User: A tryptophan sits on a helix in the binding site of this Streptococcus mutans transcriptional regulator. How does my nanobody meet it?

Target: MQQLTNAQKEALDQLLSHSWRFKRDIEIRKAELNDIPNNDSNIGGGRSNVVSKQTELIIERWDSDERLKSLEAKLEALEKTLDTLDEELTKIFWLRWSRGSMNSWESIAALLGYSRSAIYNKRTRILEIFADFYGFI

Starting nanobody: QWQLVESGGGLVQAGGSLRLSCTASGFTISSFLLGWYRQTAGNEREWVAFILTDGRTLYADSVKGRFTISRDNAKNTVYLQMNSLKPEDTAVYYCAAMRVGGGGRIHWGQGTPVTVSS

Co-folded model of the target and the binder:
């Protein structure tokens, strides 16, 4: 089990606050890469071969783009995290990090009947699971 | 097929009340975390309320004391009672159902518009 510093916990907490957008951000980046003009190789006539080469170039751009790779790693880690969480931690995840919710840790603790130390331990557990899948540490 | 269908939206004067309903088909709401969200044009969808399987509720600060979320498992329906409505409550309201342990999937309704006139 890795130990996260307080700064790392705050950074991961903030990262997860945007987690509901990871799939959307991937699609936006793919669209941006598809709009980059190809090198000029089409002088003198494009045909079905030109379409095949354009498709290969787009796939190469996706495979080599560091921004897209980073977004895909975040989404994969998120999906693995959510598949790993028990019911208790899943409720906490949705109350804290679902789209537009951003409930305070005090409010979540009060709702679920936890002390301050207990809710922050559960926060840490979720962040450790995500960090492990993401390779943060 | 899984569906959530909202109803009860419409035009209401400031200070008035509306009751939104959201009926599920294709699944049973009793084992889901249920919520209401709202969205104004050009803005991100914002959370309004949650209700847990045991009936506990949580509200956004902007609606506390005015809105009440409830459910009727026999009718497979979740409700949002909206009182003391303000023009800033104008939005499209969406219900959501959140499955635990299934990869984090949220199921959304198509939304019901609410307009609060001054």
């Amino acid at each position: 089990m890795q130990q996260l510093t307080n700064a790392q916990k705050e950074a991961l907490d903030q990262l997860l606050s945007h987690s509901w957008r990871f799939k959307r951000d991937i699609e936006i980046r793919k669209a941006e890469l598809n709009d980059i003009p190809n090198n000029d190789s089409n002088i003198g006539g494009g045909r079905s071969n030109v379409v095949s080469k354009q498709t290969e170039l787009i796939i190469e751009r996706w495979d080599s783009d560091e921004r897209l790779k980073s977004l895909e790693a975040k989404l994969e880690a998120l999906e693995k995290t959510l598949d790993t969480l028990d019911e208790e931690l899943t409720k906490i995840f949705w109350l804290r990090w679902s789209r537009g919710s951003m409930n305070s840790w005090e409010s979540i603790a009060a709702l679920l009947g936890y002390s301050r130390s207990a809710i922050y331990n559960k926060r840490t557990r979720i962040l450790e699971i995500f960090a492990d899948f993401y390779g943060f540490i | 097929q899984w569906q959530l269908v909202e109803s009860g939206g419409g035009l209401v004067q400031a200070g008035g009340s509306l009751r939104l309903s959201c009926t599920a088909s294709g699944f049973t709401i009793s084992s889901f975390l249920l919520g209401w969200y709202r969205q104004t044009a050009g803005n991100e969808r914002e959370w309004v309320a949650f209700i847990l399987t045991d009936g506990r509720t949580l509200y956004a600060d902007s609606v506390k004391g005015r809105f009440t979320i409830s459910r009727d498992n026999a009718k497979n329906t979740v409700y949002l009672q909206m009182n003391s409505l303000k023009p800033e409550d104008t939005a499209v309201y969406y219900c959501a159902a959140m499955r635990v342990g299934g990869g984090g999937r949220i199921h959304w309704g198509q939304g019901t518009p609410v307009t609060v006139s001054s």

Expert: All structures and outcomes here are computed, with no experiment to confirm them. Numbered sequentially along each chain, that residue is target Trp94, and binder Leu33, Met98 and Ile106 rest against it. The CDR2 loop covers target Leu95 and Leu111, CDR3 reaches target Asp83 and Glu87, and the framework meets the target loop around Arg99.

User: As a first step, what about binder Leu58 to Ala and Val100 to Leu?

Expert: Predicted binding is greatly reduced. Leu58 in CDR2 lies against target Asn103 and Leu111, and Val100 in CDR3 against target Glu87. One side chain shrinks while the other grows, but the variant has no reliable pose to show which matters.

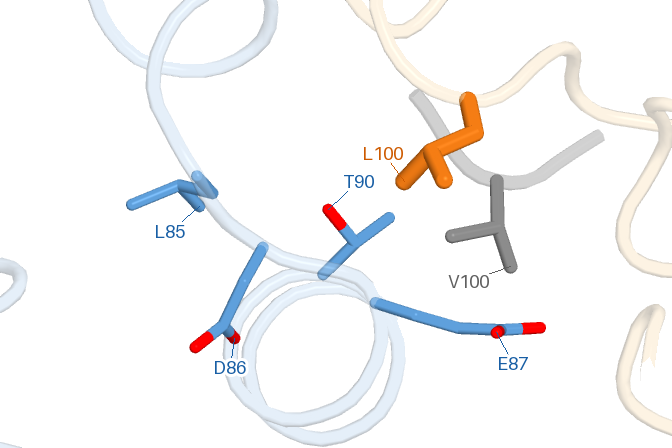
Val100 to Leu near target Glu87 and Thr90, with the old side chain gray, the new one orange and target residues blue. The close-ups each come from a single predicted structure, whose polar contacts are dashed; the discussion ignores those that don't recur across predictions.

User: And Leu58 to Phe with Met98 to Val?

Expert: That ranks lower than the start. A rigid ring replaces the leucine beside target Leu111, and a shorter side chain replaces the CDR3 methionine on target Trp94. Either might disturb packing, though the new contacts are uncertain.

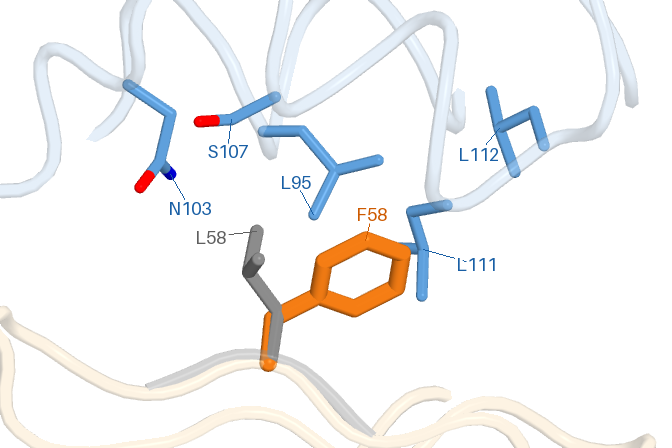
Leu58 to Phe, overlaid on the earlier pose, near target Leu95, Asn103 and Leu111.

User: What about Phe32 to Tyr, Leu58 to Ala, Met98 to Pro and Arg105 to Tyr?

Expert: The modelled interaction gets much weaker. Phe32 in CDR1 has no steady partner, and Arg105 only grazes target Trp94. Proline restricts the backbone where Met98 meets that tryptophan and could distort CDR3, but its effect is not isolated.

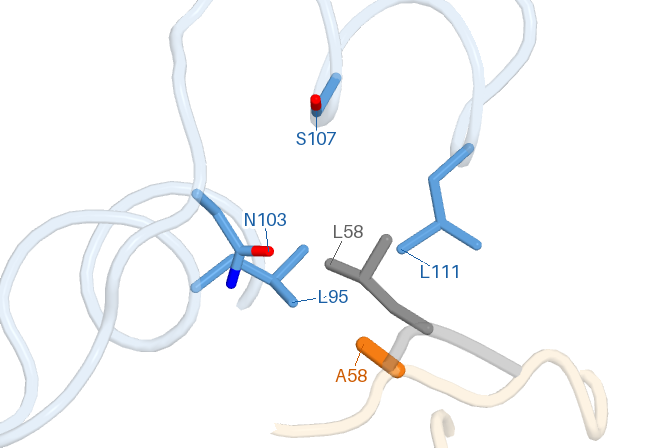
Leu58 to Ala near target Leu95, Asn103 and Leu111.

User: Arg56 to Tyr, Gly101 to Leu, Gly102 to Arg and Gly104 to Phe?

Expert: These come out far behind in the prediction. Arg56 in CDR2 hydrogen-bonds to the backbone of target Leu111 and leans on target Leu112, which tyrosine may not reproduce. The three CDR3 glycines make little contact, but replacing them could restrict the loop's shape.

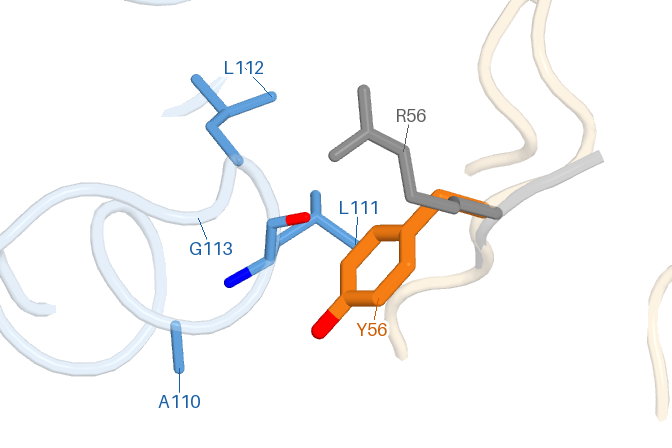
Arg56 to Tyr, overlaid on the earlier pose, near target Leu111 and Leu112.

User: How do Arg56 to Leu and Val100 to Leu fare?

Expert: They are expected to hurt badly. A leucine side chain cannot donate Arg56's hydrogen bond to the target backbone. That is a plausible cost, although no dependable structure separates it from the substitution beside target Glu87.

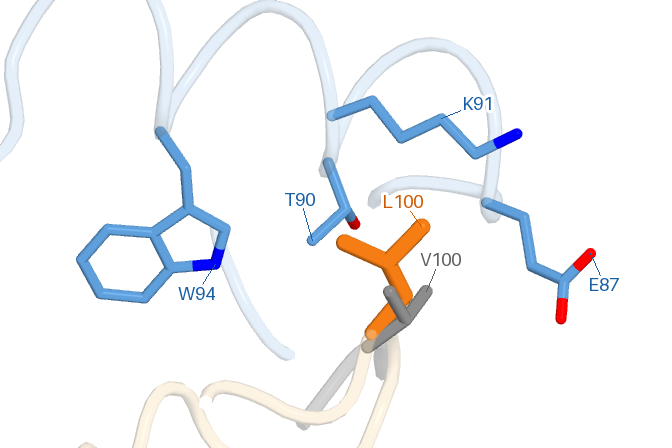
Val100 to Leu, overlaid on the earlier pose, near target Glu87, Thr90 and Lys91.

User: Take Leu58 to Ala, Val100 to Leu, Gly101 to Asp and Gly103 to Thr.

Expert: This step ranks far lower. Gly103 bonds through its backbone to target Asp83, and branched threonine may disfavor that geometry. Asp101 also brings negative charge toward an acidic part of the target, so repulsion is possible.

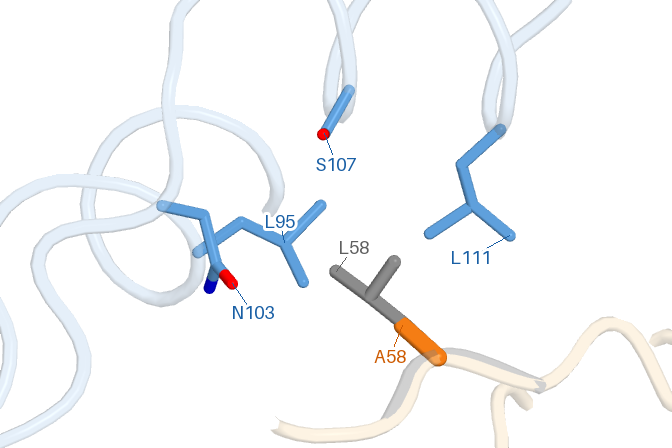
Leu58 to Ala, overlaid on the earlier pose, near target Asn103 and Leu111.

User: What of Phe50 to Ile, Arg56 to Tyr, Gly103 to Met and Gly104 to Phe?

Expert: Predicted binding is sharply reduced. Phe50 in CDR2 sits against target Leu95 and Ser101, and isoleucine lacks its broad, flat face. The hydrogen bonds from binder positions 56 and 103 are also at risk, leaving the cause unresolved.

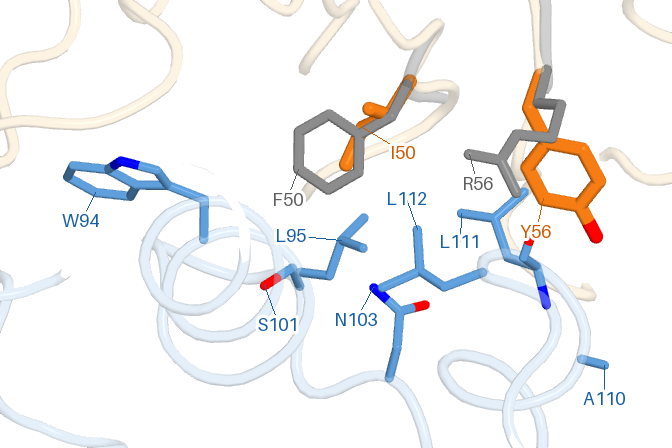
Arg56 to Tyr and Phe50 to Ile, overlaid on the earlier pose, near target Leu95, Ser101 and Leu111.

User: And Phe50 to Leu, Arg56 to Tyr, Leu58 to Met and Gly103 to Tyr?

Expert: The modelled interaction is much weaker. Three CDR2 contacts around target Leu95 and Leu111 change together, while a large ring replaces the glycine at target Asp83. Crowding is conceivable, but the variant cannot be placed reliably.

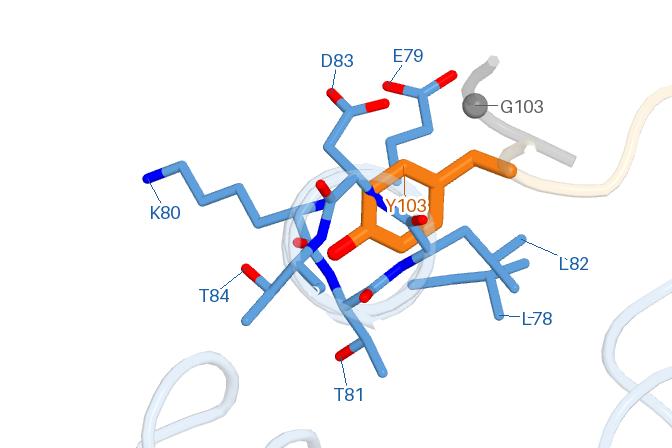
Gly103 to Tyr, overlaid on the earlier pose, near target Glu79, Leu82 and Asp83.

User: Arg56 to Leu, Thr57 to Ala, Arg99 to Lys and Gly103 to Leu?

Expert: That set ranks far below the start, still the running best. Binder Thr57 and Arg99 only brush target Leu111 and Trp94, respectively. Suspicion falls more on replacing Arg56 and Gly103, which both make hydrogen bonds to the target.

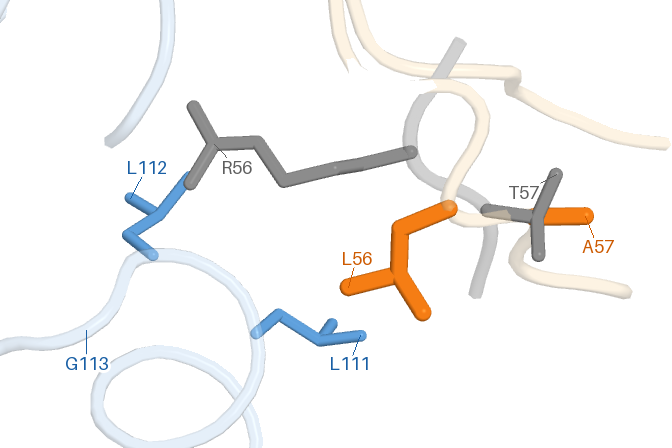
Arg56 to Leu and Thr57 to Ala near target Leu111, Leu112 and Gly113.

User: What about Arg56 to Lys, Leu58 to Ala, Met98 to Ile and Gly101 to Arg?

Expert: Predicted binding is greatly improved, and all four substitutions enter the running best. Lys56 keeps the bond to target Leu111's backbone and lies against that leucine instead of Leu112. Ile98 maintains hydrophobic contact with target Trp94. Where Gly101 skimmed target Thr90, Arg101 forms a salt bridge with target Glu87.

In the framework, Arg45 loses a like-charge encounter with target Arg99, while Glu44 gains a backbone hydrogen bond to it. Ala58 makes only faint contact with target Leu95 and Leu111, so it may simply be tolerated. No single substitution can take the credit.

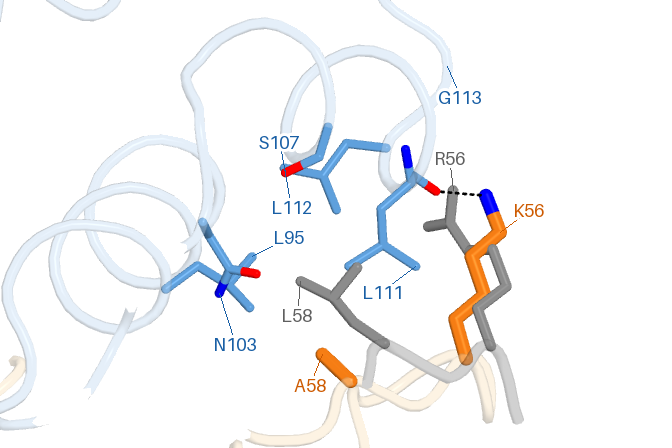
Arg56 to Lys and Leu58 to Ala near target Leu95, Leu111 and Leu112.

User: From there, Leu33 to Tyr, Phe50 to Leu, Thr53 to Phe and Ile106 to Val?

Expert: These come out far behind in the prediction. In the running best, Leu33, Phe50 and Ile106 all touch target Trp94, and Thr53 hydrogen-bonds to target Lys91. Resizing the tryptophan's neighbors while removing threonine's hydroxyl may spoil that fit.

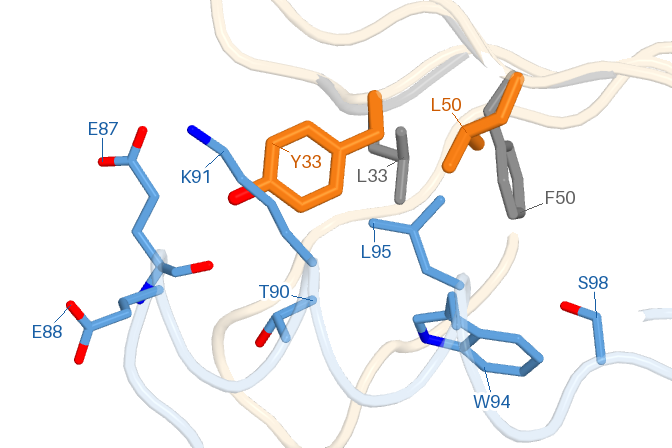
Phe50 to Leu and Leu33 to Tyr, overlaid on the earlier pose, near target Lys91, Trp94 and Leu95.

User: Ile98 to Phe, Val100 to Asn, Gly103 to Ala and Gly104 to Phe?

Expert: They are expected to hurt considerably. Gly104's backbone now bonds to target Leu82 and Trp94, an approach that may leave no room for a ring. Phe98 also adds bulk by that tryptophan, and polar Asn100 replaces a valine nestled against target Glu87 and Lys91.

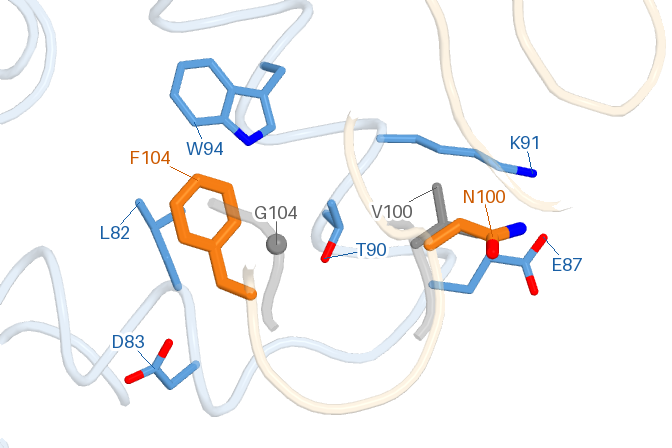
Val100 to Asn and Gly104 to Phe, overlaid on the earlier pose, near target Leu82, Glu87 and Trp94.

User: How about Val100 to Gln, Gly103 to Phe, Gly104 to Met and Arg105 to Tyr?

Expert: This step ranks far lower. Arg105 in the running best lies along target Glu79 and forms a salt bridge with target Asp83, which neutral tyrosine cannot make. Losing both glycines could also reshape the loop, though its new position is uncertain.

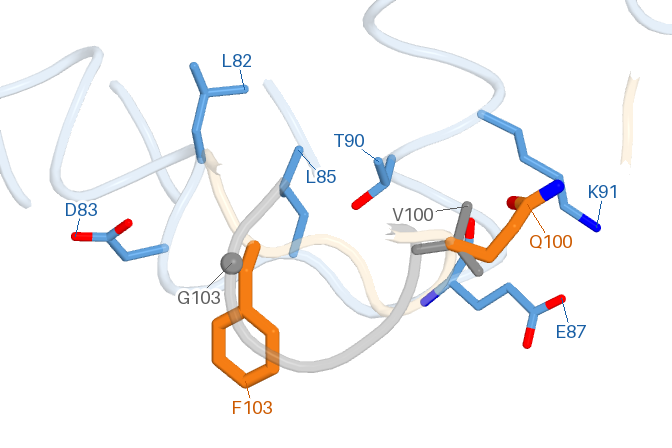
Val100 to Gln and Gly103 to Phe, overlaid on the earlier pose, near target Asp83, Glu87 and Lys91.

User: And Ala58 to Val with Val100 to Leu?

Expert: The modelled interaction gets stronger, and both join the running best. Val58 settles against target Leu95 and Leu111, which alanine hardly reached. Leu100 loses valine's backbone bond to target Glu87 but touches target Thr90 as well as Glu87 and Lys91.

Fuller packing may outweigh the loosening of Leu33 from target Trp94 and Thr53's lost bond to target Lys91. Leu100 also appears in earlier losing combinations, so it is no guarantee by itself.

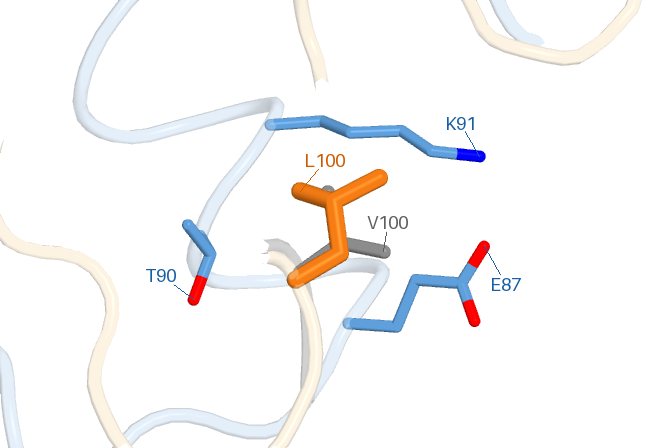
Val100 to Leu near target Glu87, Thr90 and Lys91.

User: What of Leu33 to His, Phe50 to Val, Val58 to Glu and Gly104 to Ile?

Expert: Predicted binding is much reduced. Leu33 has little contact to lose, but Glu58 would put a charge against target leucines. Val50 removes the ring beside target Trp94, and Ile104 may hinder the glycine's backbone bonds. No trustworthy pose distinguishes these possibilities.

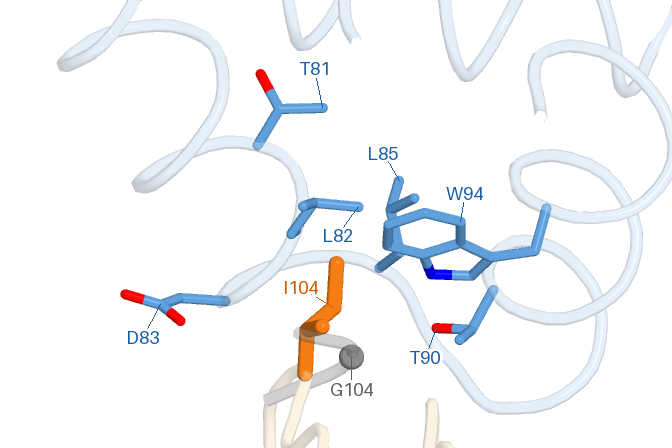
Gly104 to Ile, overlaid on the earlier pose, near target Leu82 and Trp94.

User: Phe50 to Met, Leu52 to Gln, Arg99 to Ser and Gly104 to Leu?

Expert: The variant ranks far below the running best. Polar glutamine replaces Leu52 against target Leu111, probably a poorer match, and both Phe50's ring and Gly104's compactness go again. Binder Arg99 only grazes target Thr90, so its contacts explain little.

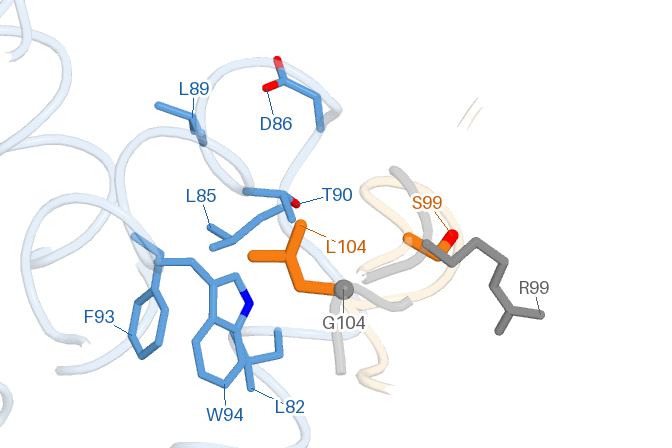
Gly104 to Leu and Arg99 to Ser, overlaid on the earlier pose, near target Leu82, Thr90 and Trp94.

User: Which design is best overall?

Expert: The one carrying Lys56, Val58, Ile98, Leu100 and Arg101. It ranks far above the start, with a confidently predicted interface.

Its sequence: QWQLVESGGGLVQAGGSLRLSCTASGFTISSFLLGWYRQTAGNEREWVAFILTDGKTVYADSVKGRFTISRDNAKNTVYLQMNSLKPEDTAVYYCAAIRLRGGGRIHWGQGTPVTVSS

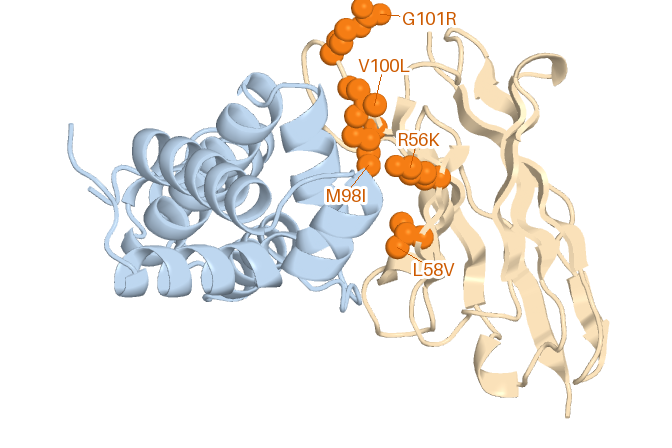
The whole final complex, target pale blue and binder pale orange, with side chains that differ from the start as orange spheres.

User: What does this target want from a binder?

Expert: The predictions favor hydrophobic cover for target Trp94 from Phe50, Ile98 and Ile106, and for target Leu111 from Leu52 and Val58. They favor a long hydrogen-bond donor such as Lys56 for that leucine's backbone. In CDR3, they favor aliphatic Leu100 along the target helix, glycine at 104 for close backbone bonding, and positive Arg105 opposite target Asp83. Arg101 is retained, although its salt bridge is not among the final contacts. Framework Tyr37 and Trp47 hold the target loop around Ser98, while Glu44 and Glu46 pair with target Arg24 and Arg99, respectively.

The predictions disfavor combinations that enlarge binder Gly103 or Gly104, remove Phe50's ring, put leucine or tyrosine at 56, or make positions 52 or 58 polar. Every step combines substitutions, so these are patterns across variants, not isolated effects.